Researcher: The target is a DUF1844 domain-containing protein from Verrucomicrobiota, possibly just one domain of it: MPSADPRFNDFVLLQAQNAGLFLGQLPNPATGERSVNLRAARSVIDSLEMLEAKTAGNLTEIEQKLLGTALANLRPLYEKASHD

The starting binder is a nanobody: QVQLVESGGGLVQTGGSLRLSCAASGRTFETHSMGWFRQAPGKEREFVSSITPFLGITFYANSVKGRFTISRDNAKNTVYLQMNSLKAEDTAVYYCAARELGNFRLEEPDSYAYWGQGTQVTVSS

Backbone model:
């Protein structure tokens, strides 16, 4: 049985929020402006995909839900931003 | 800083429904995780539900899964708790809470920085 680690949830949520900034889904907190940085967004998504692969079989249900839902939402947002 | 005001509590019969609202004011509502907690007399405050910023991922205590639904509306700076199939055990003061991302434990009251005043929910048989 995998044990929960709240730092895992923290990390995934922080990375998802960073991807949201890079995809123009959240305003930059320093400027209030929205912008897109596709290279940075791709890098975050790649890192989360690597994390998903390396942790397979070792996540609680909550940890799996968080990571899986983050990737499922970020991938389509990246695709949309990449065609604009 | 975030200020939170709950509403929508009241008296309802077993099996009934209530919808709680939590109006937030202050900066950066859309970057906060929002949660609902409840406290019955003589008991510790317990986790009910939470919803993350941005992606809106939801979490529920086992005792309320399938009956309660959390949602958020960033345009109105409001979080909701729809409570269906209410039971006597749901009687409590319900509190809205907010936290920034960081060192957090989703179900722990200590991880939330901002709290509302609470709204009473009473479920009678």
């Amino acid at each position: 049985m995998p044990s929960a680690d709240p730092r895992f949830n923290d990390f995934v949520l922080l990375q998802a929020q960073n991807a949201g900034l890079f995809l123009g889904q959240l305003p930059n907190p320093a400027t209030g402006e929205r912008s897109v940085n596709l290279r940075a967004a791709r890098s975050v998504i790649d890192s989360l995909e690597m994390l998903e692969a390396k942790t397979a079989g070792n996540l609680t249900e909550i940890e799996q839900k968080l990571l899986g839902t983050a990737l499922a939402n970020l991938r389509p947002l990246y695709e949309k931003a990449s065609h604009d | 800083q975030v200020q939170l005001v709950e509403s929508g509590g009241g008296l309802v019969q077993t099996g009934g429904s209530l919808r709680l609202s939590c109006a937030a004011s202050g900066r950066t509502f859309e970057t906060h995780s929002m949660g609902w907690f409840r406290q019955a007399p003589g008991k510790e405050r317990e986790f009910v539900s939470s919803i993350t910023p941005f992606l809106g991922i939801t979490f529920y205590a086992n005792s309320v899964k399938g009956r309660f639904t959390i949602s958020r509306d960033n345009a109105k700076n409001t979080v909701y708790l729809q409570m269906n199939s209410l039971k006597a055990e749901d009687t409590a003061v319900y509190y809205c809470a907010a936290r920034e991302l960081g060192n957090f434990r989703l179900e722990e009251p200590d991880s939330y920085a901002y709290w509302g005043q609470g709204t009473q929910v009473t479920v009678s048989s």

Where does it sit?

Modeller: On a largely helical surface, with residues numbered sequentially along each chain. The binder's CDR2 reaches target residues from L13 to L26 and from L66 to L77. CDR3 meets the target's D10, L13 and Q17, and CDR1 touches its loop residue P27. All structures and outcomes here are computed predictions about the interface, not measurements. Each candidate is compared with the parent, the best design so far.

Researcher: Does L101->F in CDR3 make this a weaker binder?

Modeller: Not weaker; it is predicted to be stronger. Leucine lies against the target's Q17, while phenylalanine keeps that contact and also reaches target P29. The larger, flat ring probably covers more surface. This candidate becomes the parent.

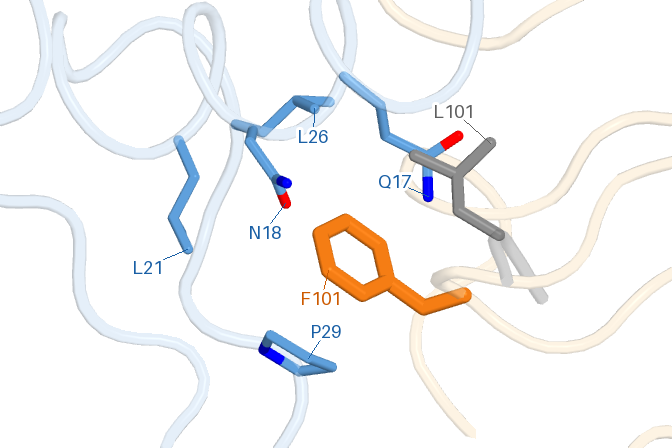
L101->F near target Q17, N18, L21, L26 and P29, with the old binder laid onto the new pose, the old side chain gray, the new one orange and target residues blue. Dashes in these pictures mark polar contacts in a single prediction; the discussion ignores those that don't recur across predictions.

Researcher: How does F104->R, also in CDR3, alter the interaction?

Modeller: The predicted interaction is essentially unaltered. Phenylalanine touches the target's D10 and L14, arginine only D10. Meanwhile, binder N103 gains contact with target L13 and a hydrogen bond to target Q17, and binder F101 trades target P29 for L21. These shifts may cancel out. The parent stays.

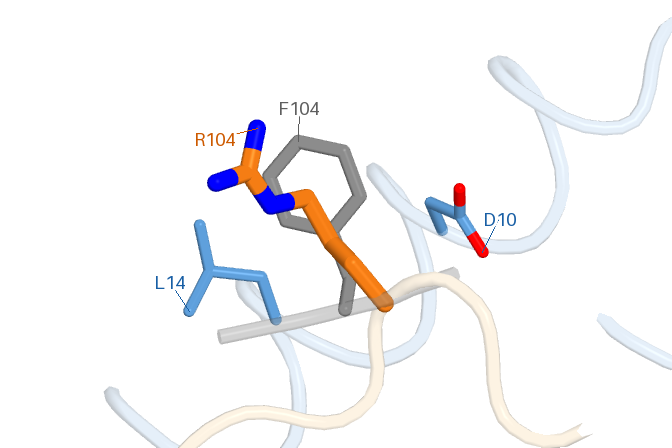
F104->R with target D10 and L14.

Researcher: Does the P109->A variant hold the target more tightly?

Modeller: Seemingly not; its modelled grip stays similar. Neither residue at this CDR3 position makes steady contact with the target. Binder F101 picks up target L21, but the swap is not kept.

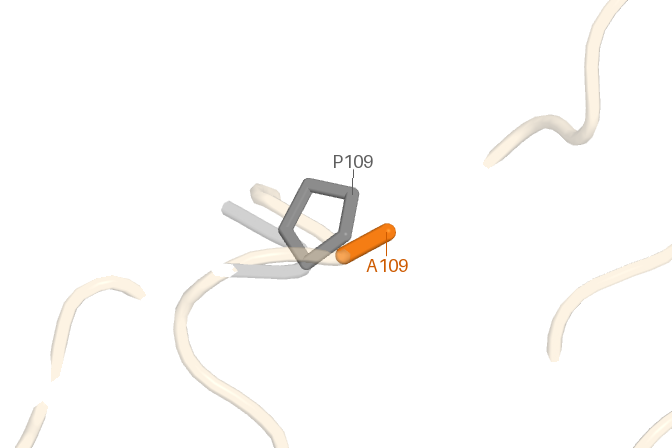
P109->A, with no target residue close enough to draw.

Researcher: Quick check on F54->W in CDR2: gain, loss or wash?

Modeller: A large predicted loss. Phenylalanine nestles among the target's A16, G20, Q25, L26, L74 and L77, a mostly nonpolar pocket. With tryptophan, the binder cannot be placed reliably. The pocket may be too snug for a double ring, so F54 stays.

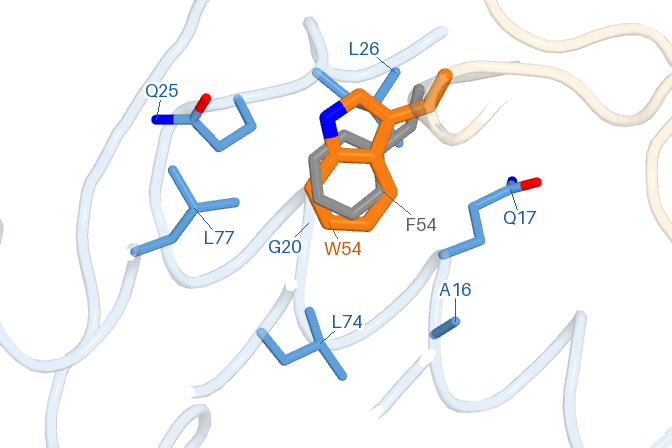
F54->W with target A16, Q17, G20, Q25, L26, L74 and L77.

Researcher: Would E30->S in CDR1 weaken binding?

Modeller: Yes, it is predicted to be weaker. In the parent, glutamate rests on the target's P27 and forms a salt bridge with its R34. Serine, short and uncharged, only grazes target L26 and P27. Losing the charge pair is a likely cause, and E30 is retained.

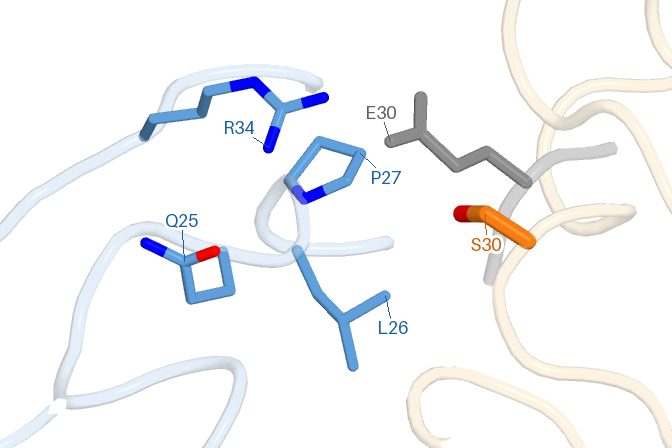
E30->S with target Q25, L26, P27 and R34.

Researcher: What does L55->G in CDR2 do to the interaction?

Modeller: The predicted interaction is greatly diminished. Leucine lies against the target's A70 and N73, whereas the glycine candidate has no dependable pose. Removing the side chain presumably strips away nonpolar packing and may loosen the loop. Leucine stays.

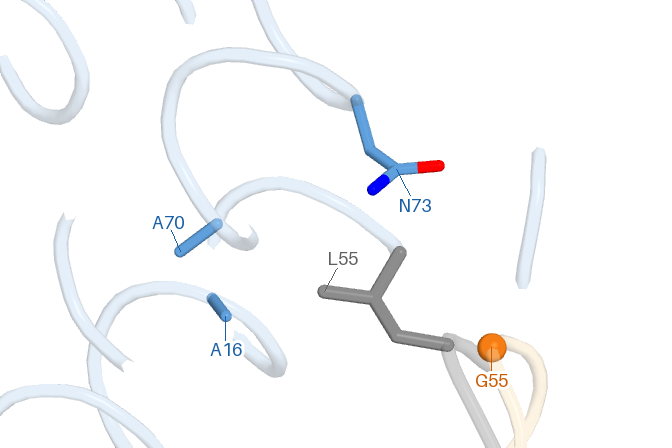
L55->G laid onto the parent's pose, with target A16, A70 and N73.

Researcher: Does the F54->E variant grip more tightly?

Modeller: Seemingly not; its predicted grip loosens sharply, and no trustworthy pose emerges. Glutamate would put a charge where the ring sits among the target's L26, L74 and L77. Together with tryptophan, this suggests the pocket selects for both shape and nonpolar character. The parent stays.

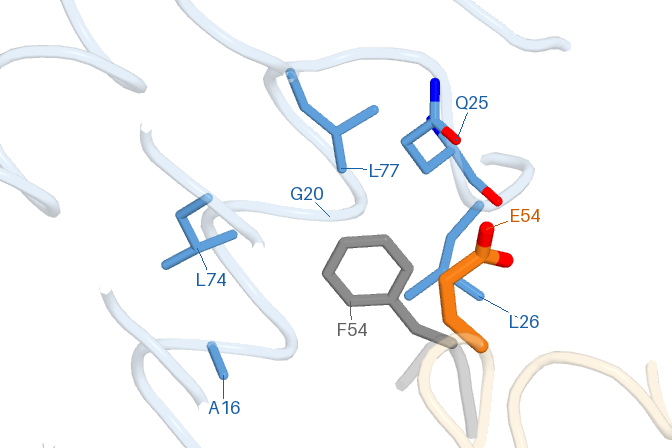
F54->E laid onto the parent's pose, with target A16, G20, Q25, L26, L74 and L77.

Researcher: And I57->F in CDR2: gain, loss or wash?

Modeller: A predicted gain. In the parent, isoleucine touches only the target's L66. Phenylalanine spans target L13, L66, T69 and A70, so this largely nonpolar patch seems to have room for a ring. This is the new parent.

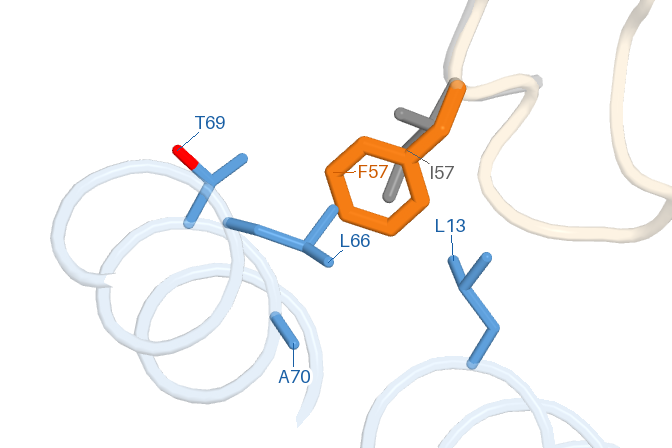
I57->F with target L13, L66, T69 and A70.

Researcher: Might P53->A in CDR2 make a weaker binder?

Modeller: Not weaker, just equivalent in the prediction. Proline rests against the target's Q17, which alanine merely brushes. Binder T31 gains contact with target L26, perhaps compensating. The swap is not carried forward.

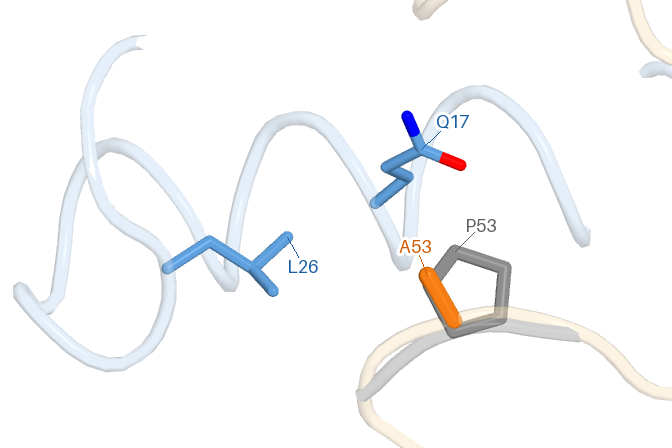
P53->A with target Q17 and L26.

Researcher: Describe the effect of L55->N on the interaction.

Modeller: It is predicted to be severely diminished. Leucine contacts the target's N73 in this parent, and asparagine leaves the binder's placement uncertain. It is close to leucine in size but polar, so bulk alone appears insufficient here. L55 remains.

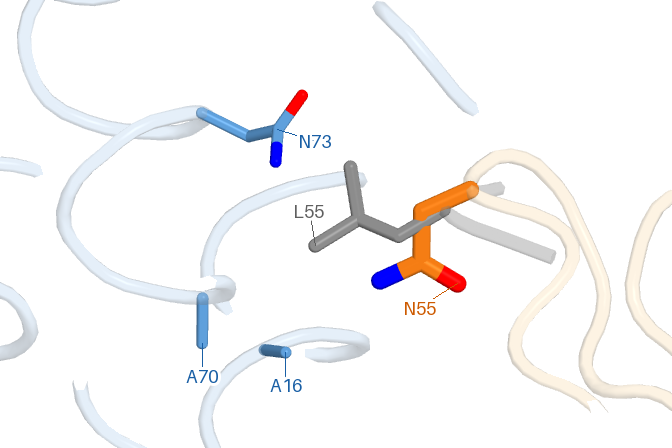
L55->N laid onto the parent's pose, with target A16, A70 and N73.

Researcher: With H32->Y in CDR1 and F104->R together, does the binder hold on more tightly?

Modeller: Seemingly yes, by prediction. Neither residue at binder position 32 steadily touches the target. F104 lies against the target's D10, L13, L14 and Q17, while arginine only skims D10, and binder R105 gains contact with target P6. These contacts don't explain the improvement. F104->R alone was neutral, but in a different parent, so neither swap can take the credit. Both enter the new parent.

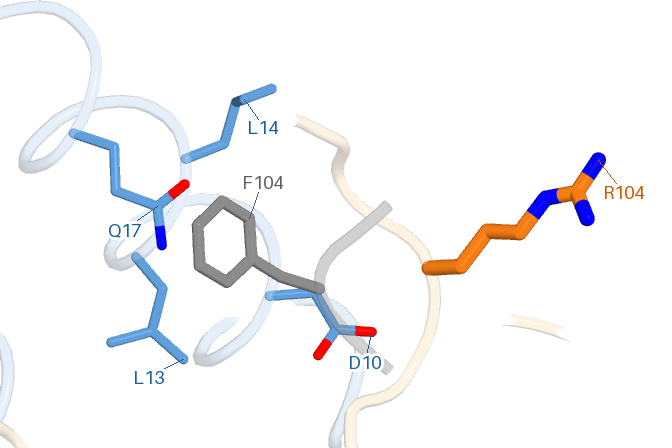
F104->R with target D10, L13, L14 and Q17.

Researcher: Quick check on P53->A in this parent: gain, loss or wash?

Modeller: A predicted wash. Contact with the target's Q17 again fades to a light touch, this time with nothing gained elsewhere. That suggests the proline's contact contributes little. The parent is unchanged.

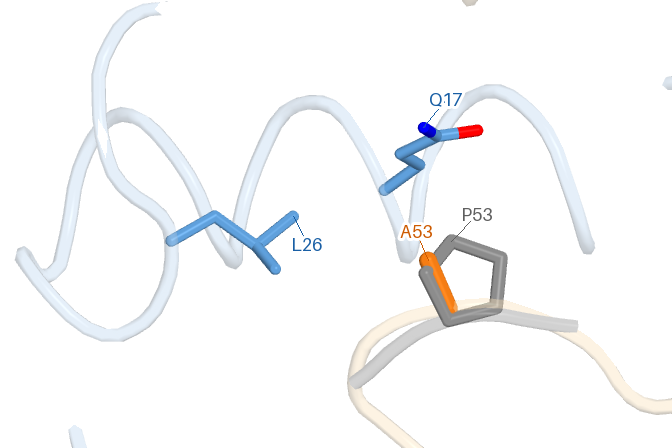
P53->A in the updated parent, with target Q17 and L26.

Researcher: I wonder whether G56->N in CDR2 weakens the binder.

Modeller: Not weaker; the prediction is about the same. Neither glycine nor asparagine has lasting contact with the target, and the loop apparently tolerates a side chain here. Glycine stays.

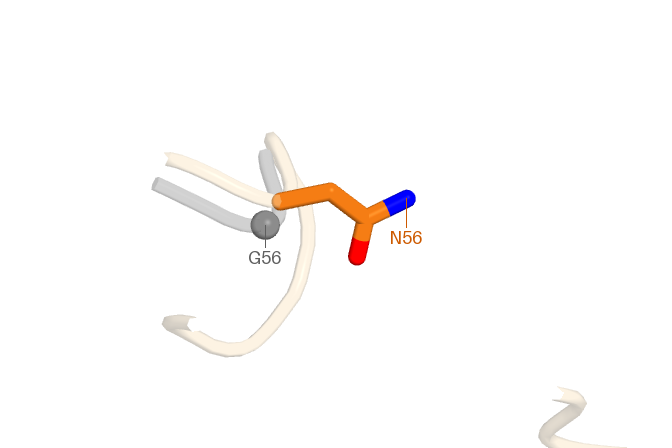
G56->N, with no target residue near enough to draw.

Researcher: How does L55->P change the interaction?

Modeller: The modelled interaction is greatly diminished. Proline keeps the target's N73 but loses A70, and binder T52 loses target L13. Proline is nonpolar, but it is short and constrains the backbone. With glycine and asparagine, this points to a need for leucine's nonpolar reach, so the parent stays.

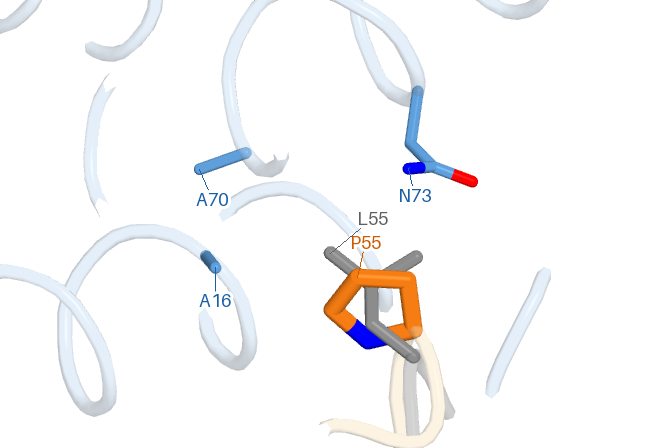
L55->P with target A16, A70 and N73.

Researcher: Does pairing E30->L with L106->Q in CDR3 tighten the hold?

Modeller: Seemingly not; the predicted grip loosens. Leucine at 30 still touches the target's P27 but cannot form the salt bridge to its R34. Position 106 exchanges a glancing contact with target L13 for one with D10. The lost bridge fits the serine result, although the swaps cannot be separated here. Neither is kept.

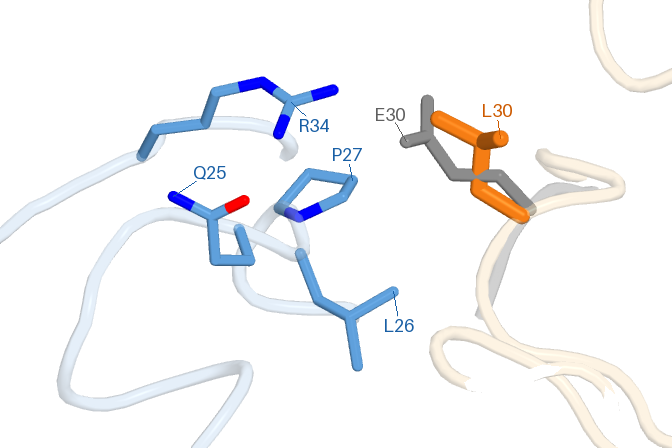
E30->L with target Q25, L26, P27 and R34.

Researcher: S33->N in CDR1 with T52->Q in CDR2: gain, loss or wash?

Modeller: A wash, as predicted from the structures. Binder position 33 has no steady target contact either way, and glutamine at 52 lies against the target's L13 just as threonine does. The longer polar side chains find no new partners, and the parent stands.

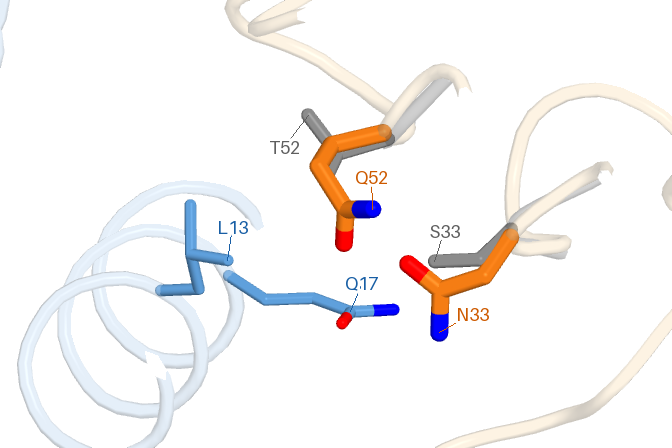
T52->Q and S33->N with target L13 and Q17.

Researcher: Does F101->Y make the binder weaker?

Modeller: Not weaker, just predicted to be equivalent. In this parent, phenylalanine touches the target's Q17 and N18. Tyrosine keeps both, adds target L14 and hydrogen-bonds to N18. The new bond may only repay the cost of taking a hydroxyl out of water. F101 stays.

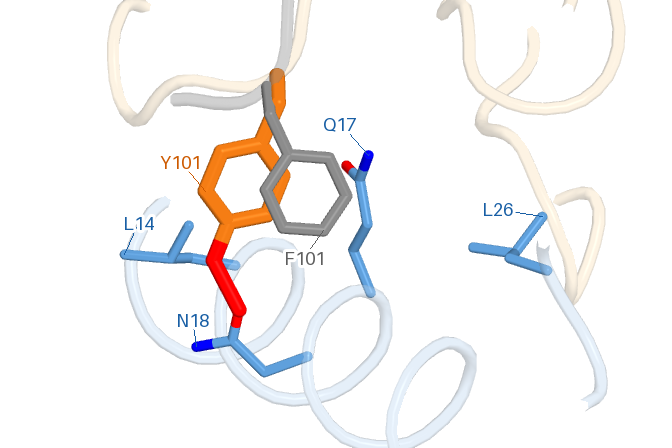
F101->Y with target L14, Q17, N18 and L26.

Researcher: How does R99->A in CDR3 affect the interaction?

Modeller: The predicted interaction is enhanced. Neither arginine nor alanine steadily contacts the target, so the effect looks indirect. Binder T31 and F101 gain contact with the target's P29, and the backbone of binder G102 forms a hydrogen bond to target Q17, while binder R105 loses target P6. Removing a long, charged side chain may let the loops settle differently. This candidate becomes the parent.

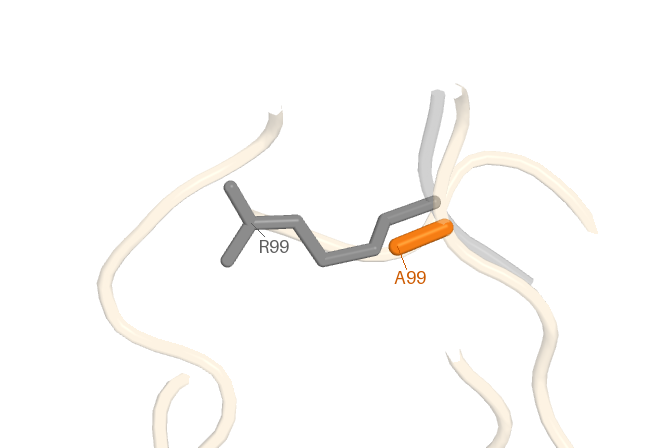
R99->A, with no target residue close enough to show.

Researcher: Which design comes out best overall?

Modeller: That one, carrying H32->Y, I57->F, R99->A, L101->F and F104->R. It is predicted to bind far better than the start, with a confidently modelled interface.

Its sequence is: QVQLVESGGGLVQTGGSLRLSCAASGRTFETYSMGWFRQAPGKEREFVSSITPFLGFTFYANSVKGRFTISRDNAKNTVYLQMNSLKAEDTAVYYCAAAEFGNRRLEEPDSYAYWGQGTQVTVSS

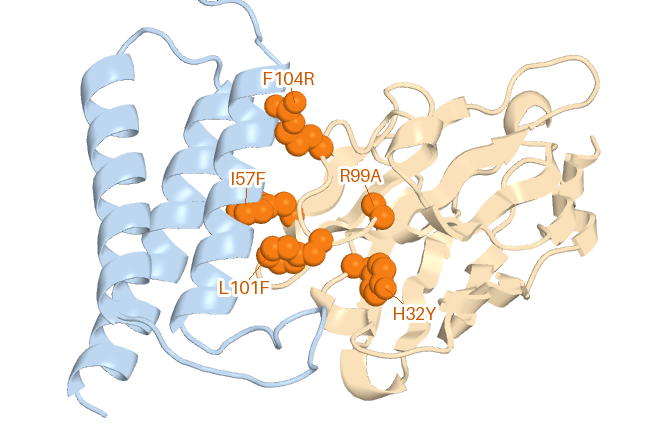
The whole final complex, with the target pale blue, the binder pale orange and side chains that differ from the start as orange spheres.

Researcher: So what does this target want from a binder?

Modeller: The predictions favor a nonpolar CDR2 core: phenylalanine at 54 in the pocket lined by the target's A16, G20, L26, L74 and L77, leucine at 55 against its A70 and N73, and phenylalanine at 57 across its L13, L66, T69 and A70.

Around that core, they favor glutamate at binder position 30 to pair with target R34, an aromatic ring at 101 beside target Q17, and alanine over arginine at 99. In the final model, binder R27, T28 and T31 also engage the target's loop from P27 to A30. Binder R104 touches target D10, and binder R105 forms a salt bridge with it, though that bridge's contribution is not isolated.

The predictions argue against a bulkier ring or a charge at binder position 54, against glycine, proline or a polar replacement such as asparagine at 55, and against giving up the negative charge at 30.